A nanobody against a streptococcal ribosomal RNA small subunit methyltransferase

The starting design is a nanobody that lies across a helix and neighbouring strands of its target, a ribosomal RNA small subunit methyltransferase from Streptococcus. All structures and outcomes here come from structure prediction rather than experiment, and real binding may differ.

Target sequence: MVDYGSQVLLNSLEFNQGETLLDLGCGYGPLGISLAKVQGIKPTMVDINNRAIDLAKQNANKNGVDADIYQSNIYEKVTGTFDHVISNPPIRAGKQVVHAIISESINYLNVGGDLTIVIQKNKVPQVQKRKWKKFSEMLRF

Starting nanobody: QVQLVETGGGLVQPGGSLRLSCTASGFIDSTDILTWYRQAPGKQRELVAVILSDGSYINYTDSVRGRFTISRDNTKNMVYLQMNSLKPEDTAVYYCNVLLTDSWGQGTQVTVSS

Backbone model:
């Protein structure tokens, strides 16, 4: 199941066929794989966690998606430039990870490319004991 | 926990200018991500501008690009928003925020009306 941050990105993003995409912190691949299937983009998908990368490769194969999937700490092993960089970092990633994603992105974007980050925020209506809601905010850079 | 106080709002005619200031009571370090948001009546809060505290990146939402300038003074724990060529559509309560914190001040009202 695609989480709220990934769903926000999927609903808001439109790409042209053949444009290049970097899915930064891809996890098991919900975002990059879904965009490849629905919009015909060619994703590069990276995550620091090797188990996540193994799952992302399995999921890409199951879905018939052609993608470059490998381990990288943020941009560390990423080469080349992309028309789009997207990321839905987990809330636990912290400000240093989000700062690096933003500040280093210029080195990985083609001219006219963009960076889109979804930031999860917890919003709690504490007084009324309502259910916990995730609040996601899409930031386009 | 950071406390934020926004000042500098007011009533201004279309085409006018305002400079908003934000004082942060906590420490801002070079990895902090400094932002301005705004919220018009009945609407969701929206990001207006972002600046990385180390100066490595600045960006704006499209509707304000070229008219607004975000800046900061880390030695004074201050974030600024210079707003030029104001339009009625800019009417909102403006909030500064350090991204990934849930701390919000009361904001400062900006009203653009003839």
């Amino acid at each position: 199941m695609v989480d709220y941050g990934s769903q926000v990105l999927l609903n808001s993003l439109e790409f042209n066929q053949g444009e290049t995409l970097l899915d930064l912190g891809c996890g098991y691949g919900p975002l990059g794989i879904s965009l490849a299937k629905v919009q015909g983009i060619k994703p590069t998908m990276v995550d620091i966690n090797n188990r996540a990368i193994d799952l992302a490769k399995q999921n890409a194969n199951k879905n018939g998606v052609d993608a470059d999937i490998y381990q990288s700490n943020i941009y560390e092993k990423v080469t080349g430039t992309f028309d789009h960089v997207i990321s839905n970092p987990p809330i636990r990633a912290g400000k240093q990870v989000v700062h690096a994603i933003i500040s280093e992105s210029i080195n990985y974007l083609n001219v006219g490319g963009d960076l889109t980050i979804v930031i999860q925020k917890n919003k709690v209506p504490q007084v009324q004991k309502r259910k916990w809601k995730k609040f996601s905010e899409m930031l386009r850079f | 926990q950071v406390q934020l106080v926004e000042t500098g709002g007011g009533l201004v005619q279309p085409g006018g200018s305002l400079r908003l200031s934000c004082t942060a009571s906590g420490f801002i370090d070079s990895t902090d991500i400094l932002t301005w948001y705004r919220q018009a009546p009945g609407k969701q809060r929206e990001l207006v501008a972002v600046i990385l505290s180390d100066g490595s990146y600045i960006n704006y939402t499209d509707s304000v690009r070229g008219r607004f300038t975000i800046s900061r003074d880390n030695t004074k724990n201050m974030v600024y928003l210079q707003m030029n060529s104001l339009k009625p559509e800019d009417t909102a309560v403006y909030y500064c925020n350090v991204l990934l914190t849930d701390s919000w001040g009361q904001g400062t009202q900006v009203t653009v009306s003839s």

Residues are numbered sequentially along each chain, not by an antibody scheme. In CDR1, Asp29 and Asp32 form salt bridges with target Lys95. In CDR2, Leu52 and Tyr57 rest on the helix around target Ile102, while Val50, Tyr57 and Asn59 meet target Phe141. CDR3 lays Leu99 against target Leu139 and Leu100 against target Val98 and Ile119. Framework Tyr37 hydrogen-bonds to target Lys121 and Glu137.

1. D29S, in CDR1, underperforms the starting design in silico. Aspartate pairs with target Lys95, whereas the short, neutral serine cannot form a salt bridge, and the candidate has no reliable pose. The charge pair probably helps to locate the loop.

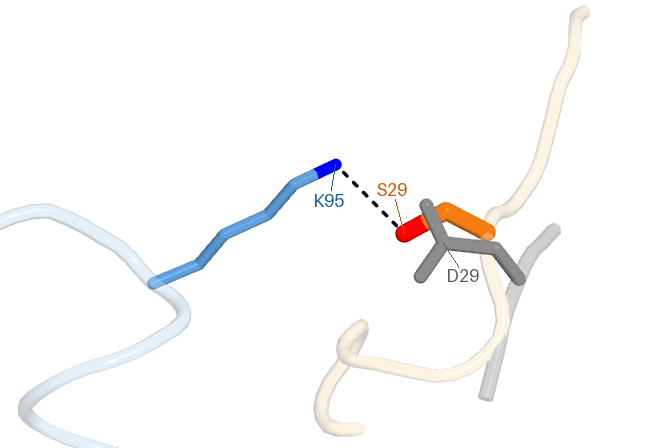
D29S near target Lys95, with the old side chain gray, the new one orange and target residues blue. Dashes in these pictures mark polar contacts in a single prediction; a bond that most other predictions lack is treated as absent in the text.

2. L100Y, in CDR3, is inferior by the score. Tyrosine touches the same target residues as leucine: Gly94, Lys95, Val98 and Ile119. Elsewhere, binder Asn97 gains a hydrogen bond to target Lys121, and binder Ile33 leaves target His99. These small changes do not clearly explain the decline.

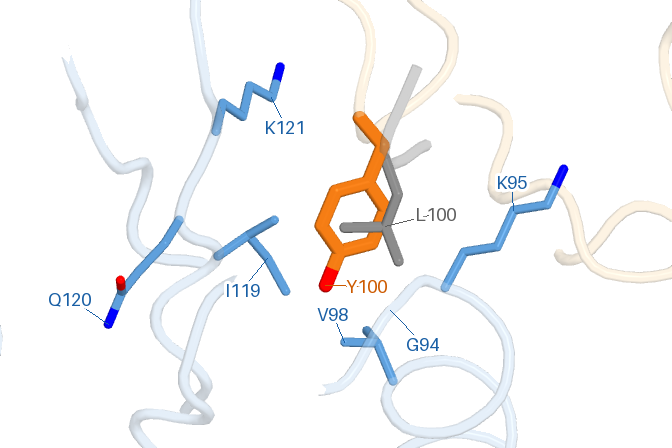
L100Y among target Gly94, Lys95, Val98 and Ile119.

3. With Y57R, in CDR2, the modelled interface deteriorates sharply. Tyrosine covers target Ile102 and Phe141, but with arginine no dependable pose emerges. A flexible, charged side chain is presumably a poor partner for this nonpolar patch.

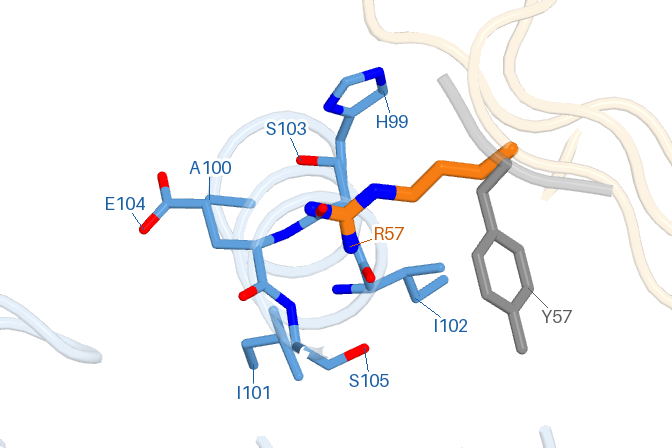
Y57R, laid onto the earlier design's pose, beside the target helix from His99 to Ser105.

4. Y57I is predicted to be neutral. Isoleucine keeps tyrosine's contacts with target Ile102 and Phe141 and adds Ser103. Binder Asn59 and Asn97 gain hydrogen bonds, while binder Leu99 loses target Leu139. Nonpolar bulk seems to suffice here without a ring. The starting design remains the running best.

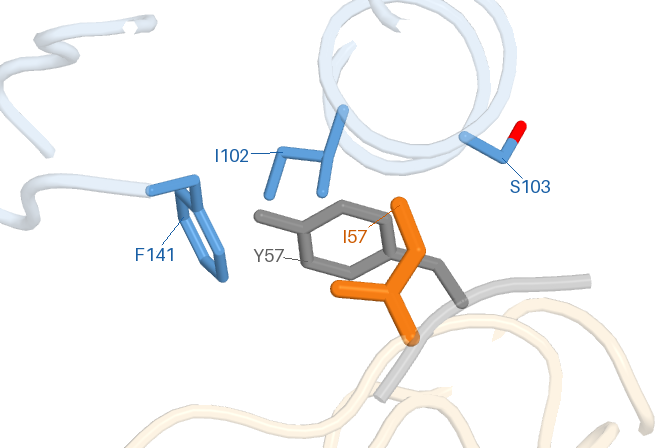
Y57I against target Ile102, Ser103 and Phe141.

5. T31Y, in CDR1, outperforms the starting design in silico. Threonine packs only against target Gln96, whereas tyrosine spans Lys95, Gln96 and His99, and binder Leu99 now meets target Ile119. The broad ring probably covers more of the helix face. This candidate becomes the running best.

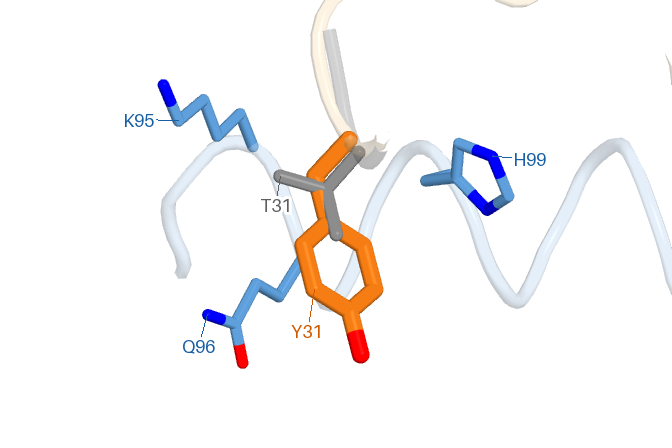
T31Y against target Lys95, Gln96 and His99.

6. D29Y is predicted to impair binding severely. The salt bridge to target Lys95 is removed, and the model cannot place the nanobody with confidence. As with serine, the missing negative charge is a likely cause, and aromatic bulk does not compensate.

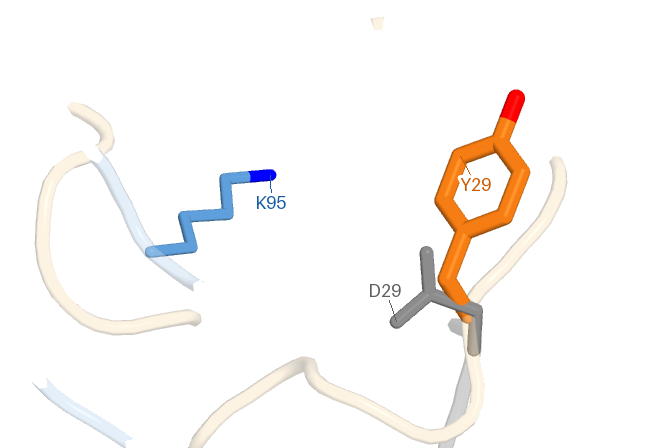
D29Y near target Lys95.

7. S56L, in CDR2, underperforms the running best in silico. Serine and leucine both only graze target His99 and Ser103, so the added nonpolar surface finds no new partner. The contacts do not account for the loss.

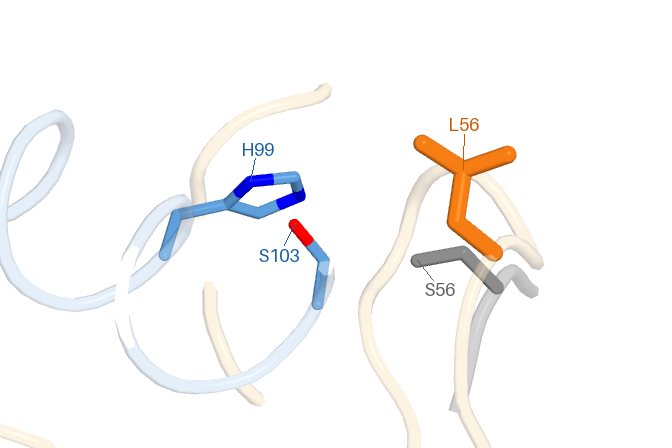
S56L beside target His99 and Ser103.

8. Y31S with Y57I is predicted to be deleterious. Ser31 keeps target Gln96 but gives up Lys95 and His99, while Ile57 holds target Ile102, as tyrosine does, and adds Ser103. Binder Asp54 loses its hydrogen bond to target His99, though binder Ser30 gains one. Since Y57I alone is neutral in the starting design, removing Tyr31 is the likelier cost.

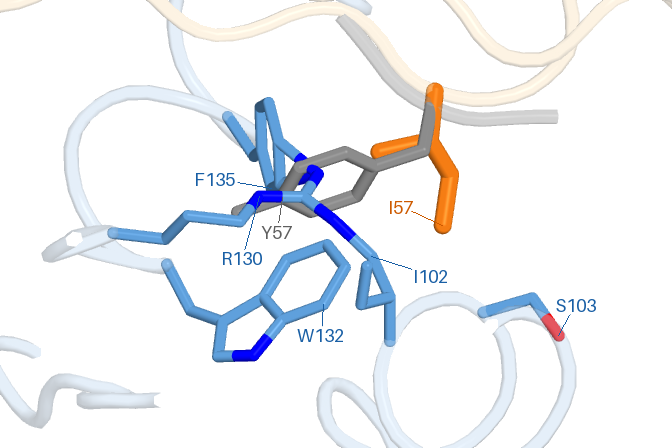
Y57I, with the old binder laid onto the new pose, near target Ile102, Ser103, Arg130, Trp132 and Phe135.

9. With D29N and Y57F together, the modelled interface deteriorates. Asn29 replaces the salt bridge with no stable contact, while Phe57 keeps target Ile102 and picks up Phe141. The pose shifts, moving binder Leu100 from target Lys95 toward Gln120 and Lys121. The lost charge fits the other results at position 29, although neither mutation is tested alone.

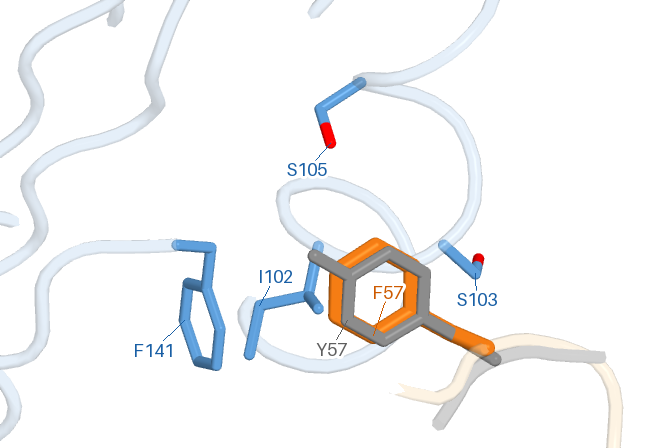
Y57F near target Ile102, Ser103, Ser105 and Phe141.

10. L100Y with D102N, both in CDR3, is superior by the score. Tyr100 keeps leucine's contacts with target Lys95 and Ile119 but not Val98. Binder Asp102 packs against target Lys123, whereas the neutral Asn102 lightly brushes Lys121, Asn122, Lys134 and Phe135. Binder Asp54 gains packing with target His99, and binder Leu99 with target Glu137. L100Y alone underperforms in the starting design, so the gain may reflect D102N, the pairing or the presence of Tyr31. Both mutations enter the running best.

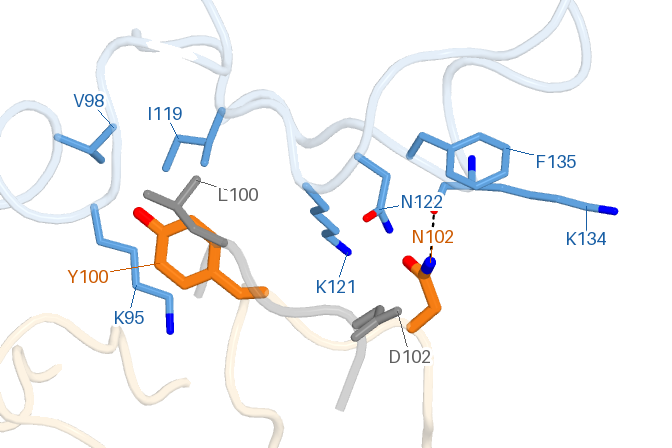
L100Y and D102N with target Lys95, Val98, Ile119, Lys121, Asn122, Lys134 and Phe135.

11. Y57S with N59I, both in CDR2, is far inferior by the score. Serine hardly reaches target Ile102, Ser103 and Phe141, which tyrosine covers. Ile59 keeps asparagine's contact with target Phe141 and adds Leu139. Uncovering the nonpolar patch is a plausible cause, but Ile59 may contribute.

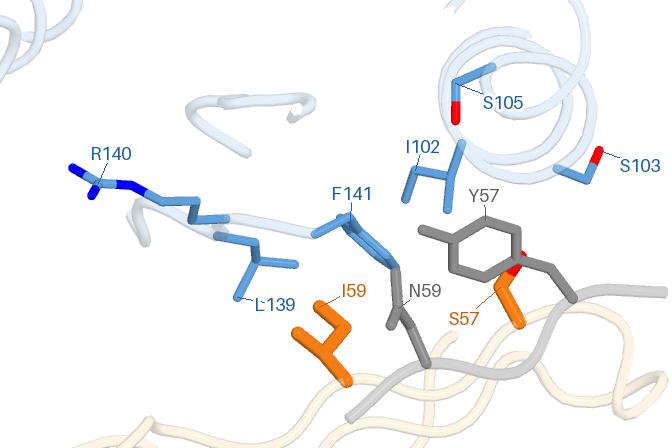
Y57S and N59I near target Ile102, Ser103, Leu139 and Phe141.

12. S56G is predicted to be strongly deleterious. Serine's faint contact with target His99 and Ser103 disappears, and binder Tyr100 gains target Val98. Such small changes do not explain so large a drop. Since leucine also underperforms here, serine may help to shape the CDR2 turn.

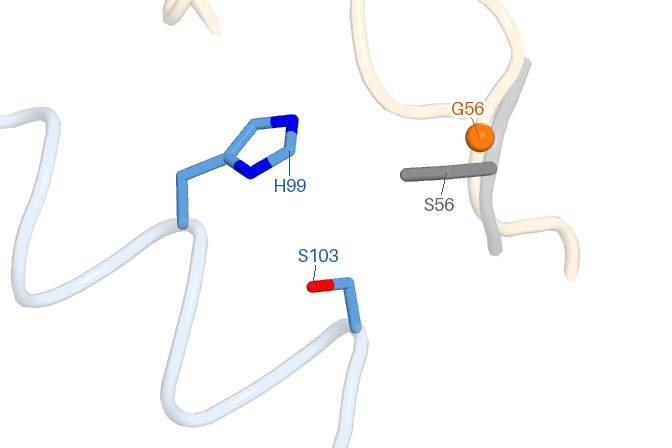
S56G beside target His99 and Ser103.

13. L99F, in CDR3, is predicted to improve binding. Phenylalanine retains leucine's packing with target Ile119 and Glu137 and the backbone hydrogen bond to Lys121, and adds packing with Lys121 and Leu139. The larger, flat side chain appears to fill this surface across the strands more completely. The mutation joins the running best.

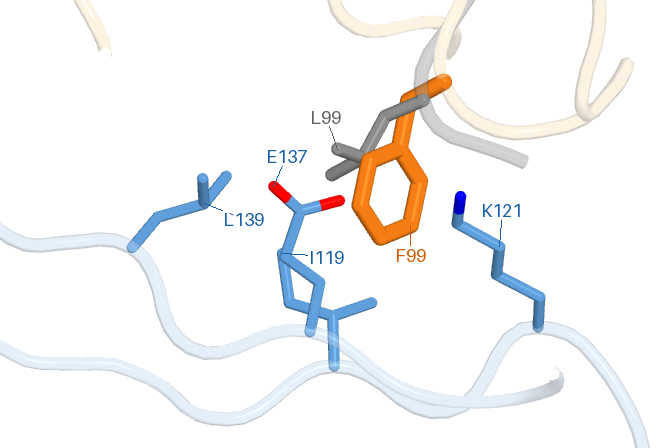
L99F among target Ile119, Lys121, Glu137 and Leu139.

14. N59Y underperforms by a wide margin in silico. In the running best, asparagine only skims target Phe141, and with tyrosine the pose becomes uncertain. There may be too little room for a larger side chain, which would also fit the decline of the candidate carrying Ile59.

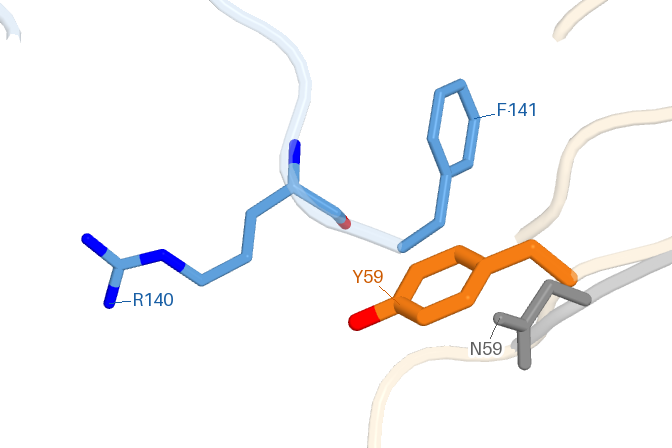
N59Y, laid onto the earlier design's pose, near target Arg140 and Phe141.

15. With Y100V, the modelled interface deteriorates greatly. Tyrosine spans target Lys95 and Ile119, but the valine candidate finds no trustworthy pose. Leucine and tyrosine both reach these residues, so the shorter, β-branched valine probably lacks the length.

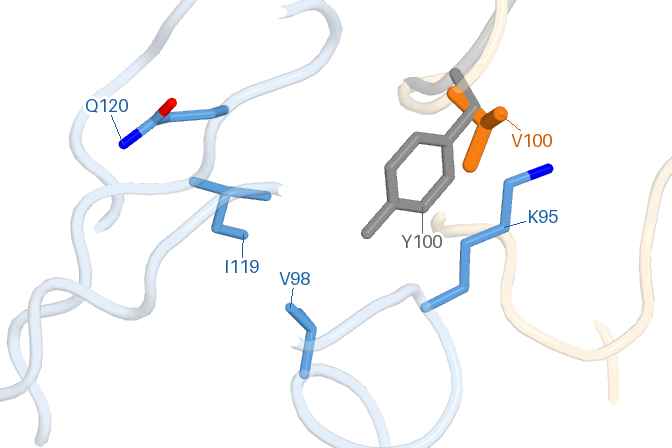
Y100V, laid onto the earlier design's pose, near target Lys95, Val98, Ile119 and Gln120.

The overall best is candidate 13, which carries T31Y, L99F, L100Y and D102N. It far outperforms the starting design in silico, although its predicted interface is only moderately confident. In this model, binder Asn102 also hydrogen-bonds to target Lys121.

Final nanobody: QVQLVETGGGLVQPGGSLRLSCTASGFIDSYDILTWYRQAPGKQRELVAVILSDGSYINYTDSVRGRFTISRDNTKNMVYLQMNSLKPEDTAVYYCNVFYTNSWGQGTQVTVSS

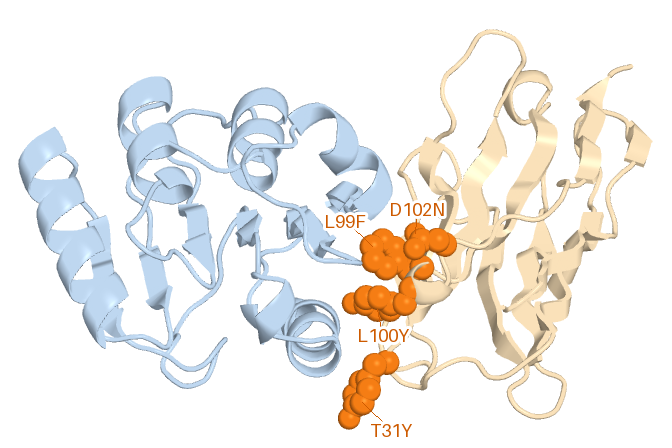
The whole final complex, with the target pale blue, the binder pale orange and the side chains that differ from the start as orange spheres.

For this target, the predictions favor a charged anchor combined with broad nonpolar and aromatic packing. On the helix, they favor aspartate at binder position 29 for target Lys95, and tyrosine at 31 across target Lys95, Gln96 and His99. Position 57 suits a sizeable nonpolar side chain, such as tyrosine or isoleucine, over target Ile102 and Phe141. In CDR3, phenylalanine at 99 covers target Ile119 and Leu139, and position 100 needs enough length to span target Lys95 and Ile119, with tyrosine favored only alongside Asn102 and Tyr31. Binder Tyr37, Val50, Leu52 and Asp54 supply further contacts but are untested. The predictions argue against removing the charge at 29, placing arginine or probably serine at 57, enlarging Asn59, shortening position 100 to valine, or replacing Ser56 with leucine or glycine, little as it touches the target.